Engineer: The target is a putative pterin-4-alpha-carbinolamine dehydratase from a Pseudonocardiales bacterium.

Target sequence: MSARDLATRSCKDCTPGAERLEDAQAAELHLQIDAAWERAADQVIRRVFTFSNFREPFALATQIALLAESQGHHPDLEVSWGKLTVTFTTHHAGGLTESDFVMAAKIDAFAPT

Starting nanobody, numbered sequentially along the chain: QVQLVESGGGLVQAGGSLRLSCAASGIIDSIKMMGWYRQAPGKERELVAGISARDGRTYYADSVKGRFTISRDNAKNTVYLQMNSLKPEDTAVYYCAAWLGVSLEDRYWGQGTQVTVSS

Computed backbone of the complex, before any changes:
């Protein structure tokens, strides 16, 4: 059953109204995404991508934005010369939900190493 | 399908050590994480330690940090829980678990092994 891979899950399959994750649950999901994602106090997950130009972080941000629109779960994006910061949280839950980690896993599937 | 077989539980005096093993078989290439949970009588099952199949990062519950160590044998798809400085409150059934995906409901469980720590 391949539906168990975070990257293949739809965020729409992550039940709307899913409860804020407990710390242990967030820790489980954090182990399943790229180590470059940081989880601060279990309220957000954030990843910083670095580049040597402006074009690449902008292009990656655009790709992430289109993904987020298709999935209905959106990050905060900060683009600057040589840098993209991507931050997820679920505001209506007051913290992290499965949707945040599903989005991170989908980004891991196409982001540069 | 993944099958998980735990071993290594038993009775031990407080301050003692035990090493639990969990061997995974079946469609093991899909495993994203393995971990150990425990359930004491009247309590919910709780995550004790986890290890990422991606990169070997580990997690420990605060109650076991510094005393328990999770590790994985790359060749055998076996995880271990080295439990040192055991306390009576560590008494529980310990379950191995494997995750094949993102859903919290996609966990596979072993049958559990009893750990009893006498004072």

Analyst: All structures and outcomes here are computed rather than measured, so real binding may differ.

Engineer: The first mutant is R57N/S103Y. In the binder's CDR2, R57 hydrogen-bonds to the target backbone at H30, L31 and I33 and rests against L31 and A35. S103, in CDR3, only grazes target E98. Upgrade or downgrade?

Analyst: A predicted downgrade, with no reliable placement on the target. Asparagine may be too short to reach those backbone groups, though the tyrosine could also be responsible.

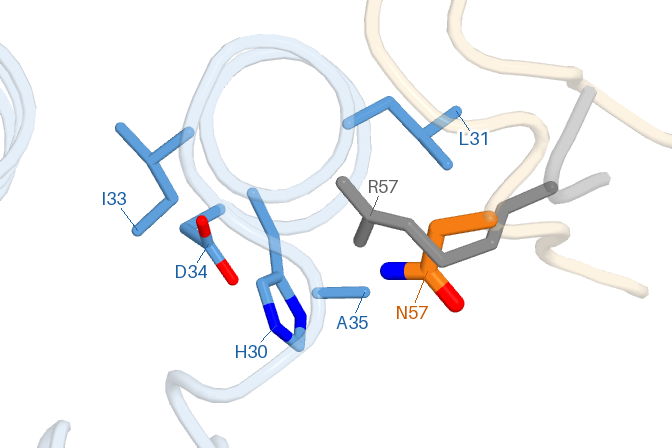
R57N beside target H30, L31 and I33, with the old side chain gray, the new one orange and target residues blue. Here and below, any dashes link polar atoms that lie close in one sampled model; the text goes by what most predictions agree on, which may be fewer bonds.

Engineer: The binder's M33, in CDR1, lies against target E28, L31 and Q32. Explain what M33F does.

Analyst: It is expected to impair binding, and the binder's placement becomes uncertain. A rigid ring probably cannot fit where flexible methionine does, so the starting design remains the template.

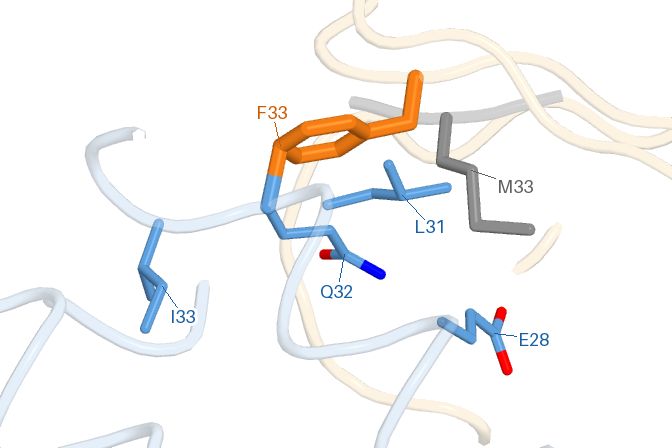
M33F with target E28, L31 and Q32.

Engineer: In CDR3, G101 brushes target Q32, and S103 brushes target E98. How well does G101L/S103K bind?

Analyst: Less well than before, by prediction, with no dependable model of the complex. Replacing glycine may crowd or stiffen the loop, but I can't separate that from the added lysine.

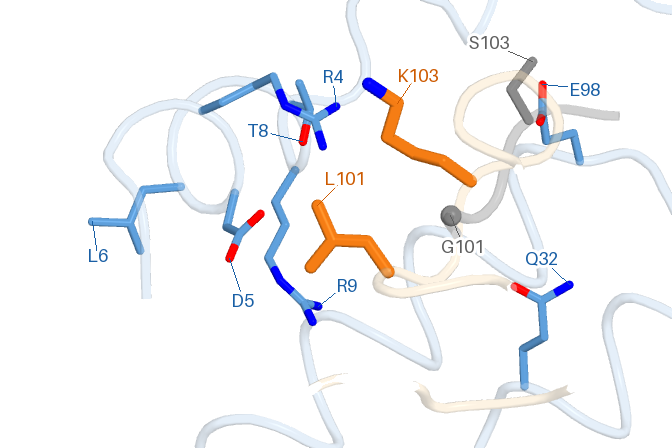
G101L/S103K near target R9, Q32 and E98.

Engineer: R57P/G101R changes the arginine that bonds to the target backbone and the glycine beside target Q32. Is that an upgrade?

Analyst: A downgrade, by prediction, and the binder finds no settled position. Proline cannot donate hydrogen bonds, while arginine at 101 adds considerable bulk. Either could be enough.

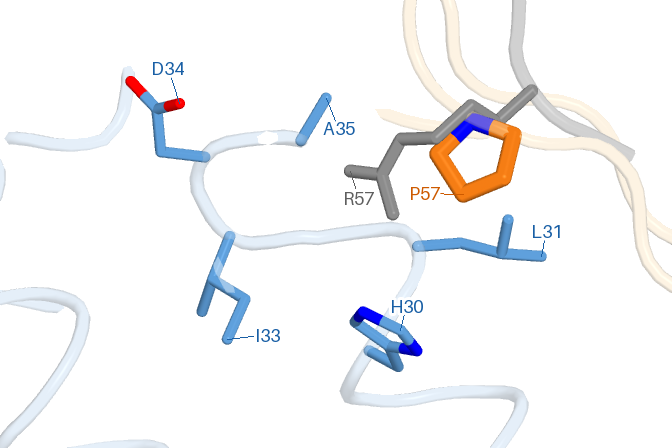
R57P by the target stretch from H30 to A35.

Engineer: The binder's R54, in CDR2, lies against target D34 and forms a salt bridge with it. What does R54H do?

Analyst: It leaves predicted binding roughly unchanged, and we keep the template. Histidine makes no lasting contact with the target, which suggests the salt bridge contributes little, perhaps because water competes for both charges.

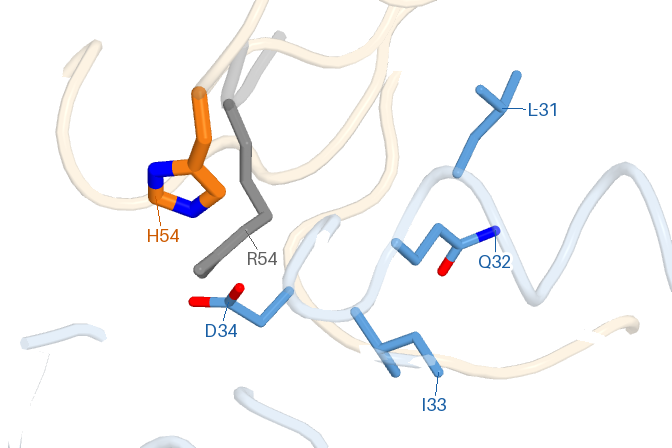
R54H with target I33 and D34.

Engineer: R57P/L100W again removes the backbone-binding arginine, and enlarges a CDR3 leucine that has no regular target contact. How does it fare?

Analyst: It is predicted to bind less well, and its placement is unreliable. Losing arginine's hydrogen bonds is a plausible cause shared with the previous proline mutant, so this says little about tryptophan.

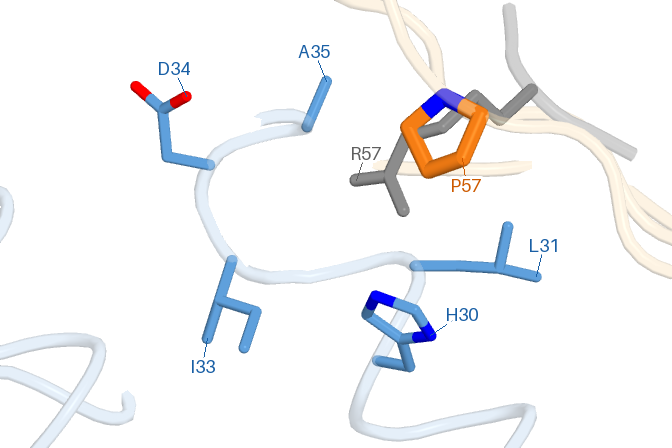
R57P facing target H30, L31 and I33.

Engineer: R54K/R57Q/L100D alters the binder's partner for target D34, its link to the target backbone, and that uninvolved leucine. Upgrade or downgrade?

Analyst: A computed downgrade, with no trustworthy arrangement of the two proteins. Lysine keeps the charge at 54, so I suspect glutamine's shorter reach or the new negative charge at 100, though neither is isolated.

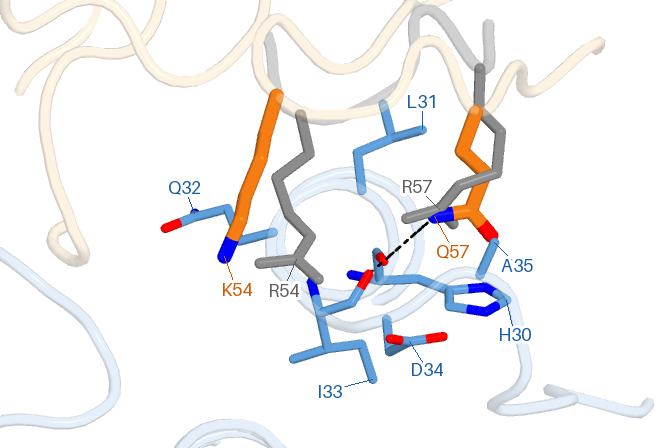
R54K/R57Q with target H30, L31, I33 and D34.

Engineer: Explain R57E alone, at the position bonding to the backbone of target H30, L31 and I33.

Analyst: It is predicted to impair binding and leaves the docking uncertain. Here the loss belongs to position 57. Arginine can donate hydrogen bonds to several backbone carbonyls at once, whereas charged glutamate cannot and may also be repelled by target D34.

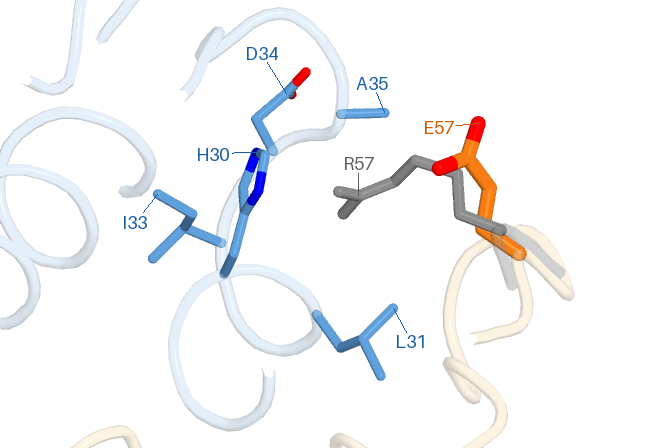
R57E alongside target H30, L31, I33 and D34.

Engineer: R107, in the binder's CDR3, forms a salt bridge with target E28. After R107Y, how well does it bind?

Analyst: It is expected to bind less well, and no convincing complex emerges. Tyrosine cannot balance the charge of E28, which may matter because this template surrounds that glutamate with largely nonpolar side chains.

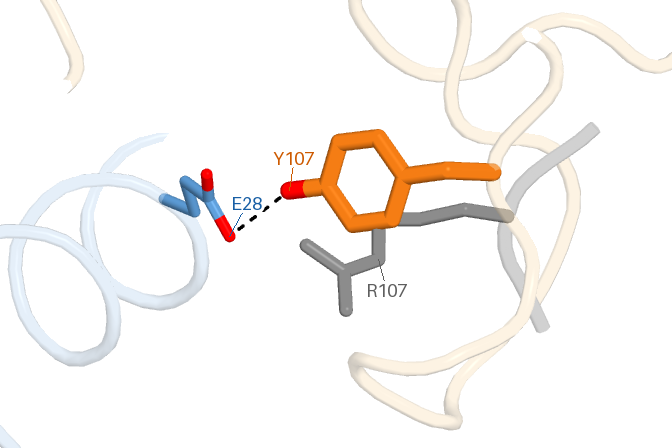
R107Y and target E28.

Engineer: M33I/R57V puts branched, nonpolar residues at the methionine against target E28, L31 and Q32 and at the backbone-binding arginine. Upgrade or downgrade?

Analyst: A predicted downgrade, without a credible placement. Valine cannot make arginine's hydrogen bonds, which could explain the result whatever isoleucine does.

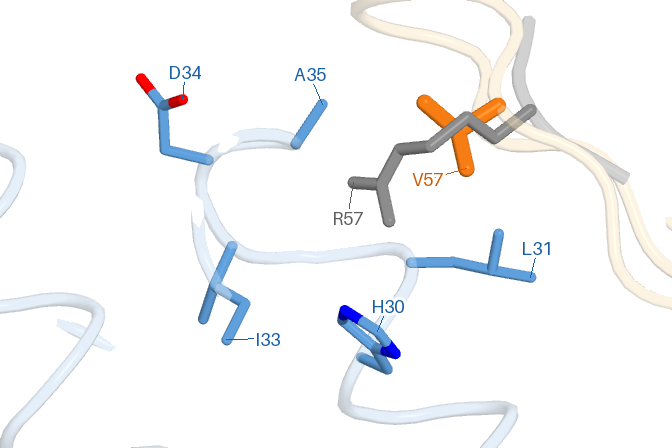
R57V near target H30, L31, I33 and A35.

Engineer: In CDR2, G50 just reaches target L31, while S52 presses against it and hydrogen-bonds to its backbone. L100 makes no consistent contact. What does G50M/S52L/L100W do?

Analyst: It is expected to impair binding, and the model cannot place it securely. All three residues grow, and the serine hydroxyl disappears. Crowding around target L31 is a reasonable guess, but no single mutation can be blamed.

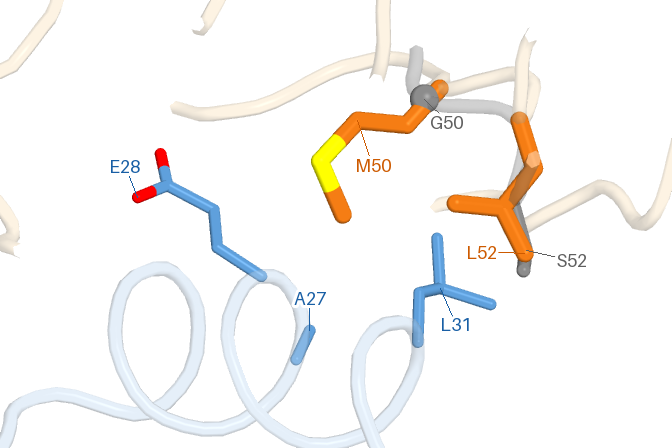
G50M/S52L with target A27, E28 and L31.

Engineer: The binder's W99, in CDR3, rests against target E28 and Q32. How well does W99H bind?

Analyst: It is predicted to bind far better than before, and it becomes the template. Histidine still lies against both residues and now hydrogen-bonds to each. A smaller ring with polar nitrogens seems to suit these polar side chains better than tryptophan does. The gain comes even though the binder's L104 loses its backbone hydrogen bond to target E98.

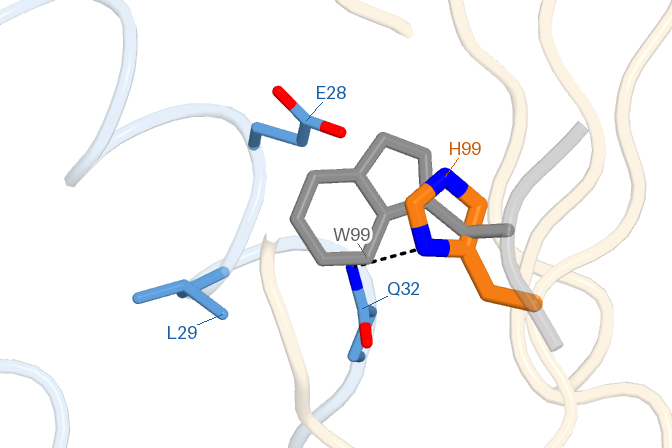
W99H with target E28, L29 and Q32.

Engineer: On that template, consider V102I/L104K/E105S in CDR3. Binder V102 contacts target Q32, F101, V102 and A105. L104 contacts target Q25, E28 and L29, and E105 has no stable partner. Upgrade or downgrade?

Analyst: A predicted upgrade, and all three mutations carry forward. I102 nestles against target L29, Q32, E98, F101 and V102. K104 only skims target E98, S105 stays uninvolved, and H99 loses its hydrogen bond to target E28. Isoleucine may fill this largely hydrophobic patch better, but the gain belongs to the three together.

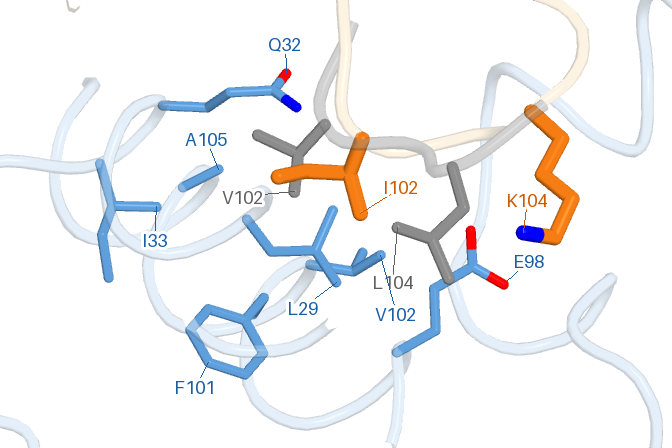
V102I/L104K with target L29, Q32, E98, F101 and V102.

Engineer: The binder's D29, in CDR1, has no persistent contact with the target. Explain what D29S does.

Analyst: It leaves modelled binding about the same and isn't kept. Serine finds no partner either, so the charge here seems to matter little.

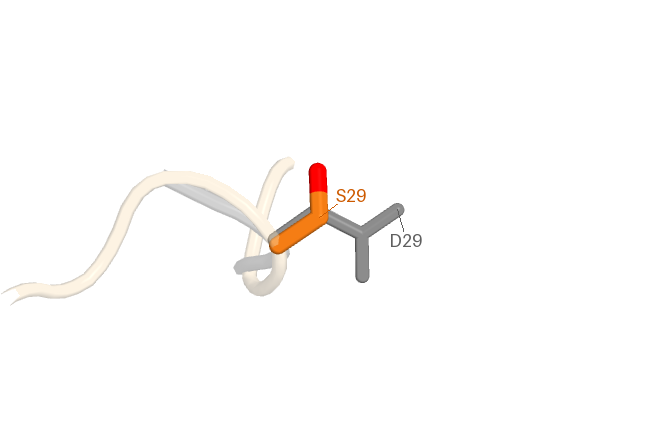
D29S, with no target residue close enough to draw.

Engineer: Binder M33 still sits against target E28, L31 and Q32, and S103 lightly touches target A7 and E98. After M33S/S103L, how well does it bind?

Analyst: Better, by prediction, and this is the new template. S33 hydrogen-bonds to target E28, while L103 makes only glancing contacts with target R9, D13, C14, E98 and V102. The binder's H99 regains its bond to E28 as framework Y37 loses its own, and the backbones of G101 and I102 now bond to target Q32.

A small polar residue at 33 may let CDR3 settle closer, which would fit the poorer result with phenylalanine. Still, the leucine may share the credit.

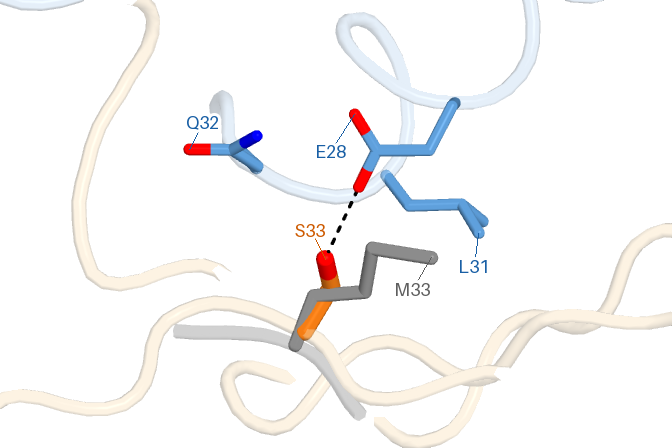
M33S with target E28, L31 and Q32.

Engineer: Next is G50K/I102V. G50 grazes target L31, while I102 occupies the patch around target L29, F101 and V102 and bonds through its backbone to Q32. Upgrade or downgrade?

Analyst: A large predicted downgrade, with no reliable docking. Valine was compatible with earlier modelled complexes, so I lean toward lysine crowding target L31, although trimming the isoleucine could also contribute.

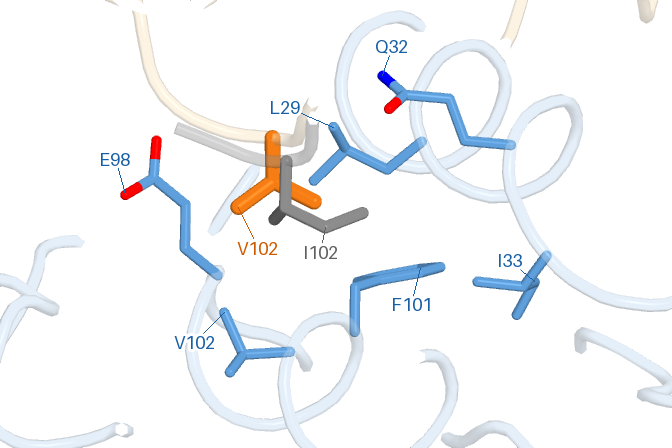
I102V overlaid on the template's pose, with target L29, Q32, F101 and V102.

Engineer: In CDR1, I27 brushes target M1, and K32 lies against target L6 and Q32. In CDR2, D55 brushes target A35. What does I27M/K32I/D55N do?

Analyst: It is expected to impair binding severely, leaving the placement in doubt. K32 has the most substantial contacts of the three, and branched isoleucine may fit poorly where slender lysine lies. The contacts don't settle the cause, though.

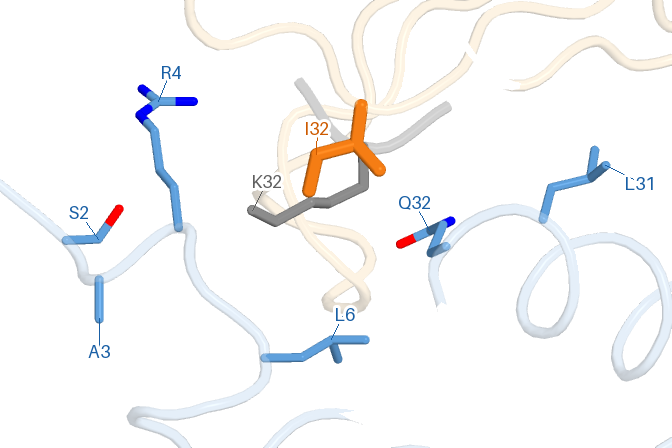
K32I near target L6, L31 and Q32.

Engineer: Binder S52 still bonds to the backbone of target L31. R54 touches target I33 and forms its salt bridge with D34. How well does S52I/R54Y bind?

Analyst: It is predicted to bind far less well, with no clear bound arrangement. Since histidine was tolerated at 54 earlier, suspicion falls on isoleucine, which adds bulk and removes the hydroxyl, as leucine did at 52. Tyrosine isn't cleared, however.

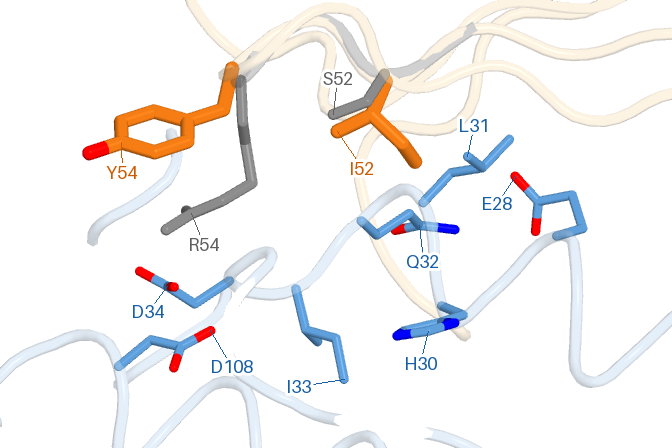
S52I/R54Y overlaid on the template's pose, with target L31, I33 and D34.

Engineer: Binder R57 now bonds to the backbone of target H30 and I33 and lies against L31 and A35. Is R57L an upgrade or a downgrade?

Analyst: A predicted downgrade. Leucine keeps the contact with target L31 but loses the hydrogen bonds and the contact with A35. Elsewhere, binder D55 gains a bond to the backbone of target A35, Y59 meets target L31, and R54 leaves target I33. Those adjustments apparently cannot replace arginine's polar tip.

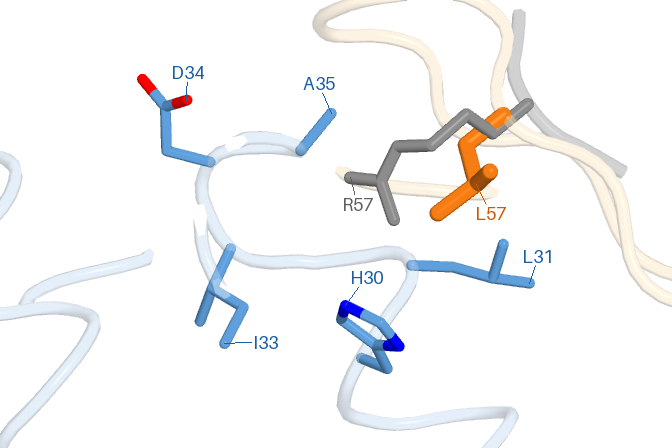
R57L with target H30, L31, I33 and A35.

Engineer: Which design comes out best overall?

Analyst: M33S/W99H/V102I/S103L/L104K/E105S, which has a confidently modelled interface and is predicted to bind far better than the start.

Its sequence: QVQLVESGGGLVQAGGSLRLSCAASGIIDSIKSMGWYRQAPGKERELVAGISARDGRTYYADSVKGRFTISRDNAKNTVYLQMNSLKPEDTAVYYCAAHLGILKSDRYWGQGTQVTVSS

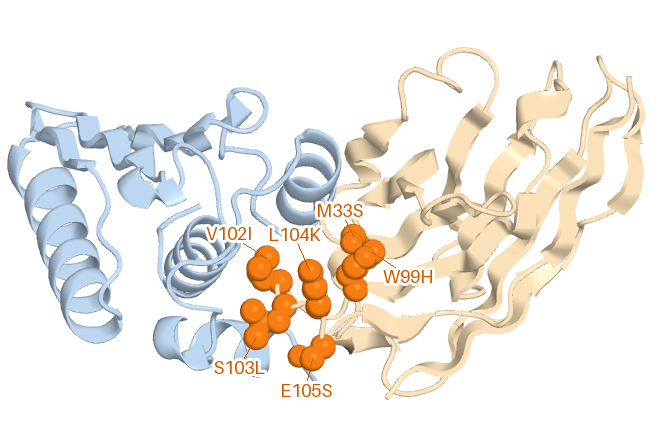
The final complex, with the target pale blue, the binder pale orange and side chains that differ from the start as orange spheres.

Engineer: What does this target want from a binder?

Analyst: The predictions favor compact polar partners for target E28 and Q32. Histidine at binder position 99 is the clearest single gain, joined by serine at 33 and backbone hydrogen bonds from 101 and 102. Along the target backbone from H30 to I33, they favor long, hydrogen-donating arginine at 57 and small serine at 52. Isoleucine at 102 suits the hydrophobic patch of target L29, F101 and V102, though it never appears as a lone mutation.

Binder K32 against target L6 and Q32 looks worth keeping. The final model also has binder S30 bonding to the backbone of target M1, and binder D106 forming a salt bridge with target R9, both untested. Binder positions 29 and 54 each tolerate the one lone substitution tried.

The predictions argue against replacing R57, against phenylalanine at 33 and, at least in the starting design, against tyrosine at 107. Larger residues at 50, 52 and 101 also look unfavorable, though that evidence comes only from combined mutations.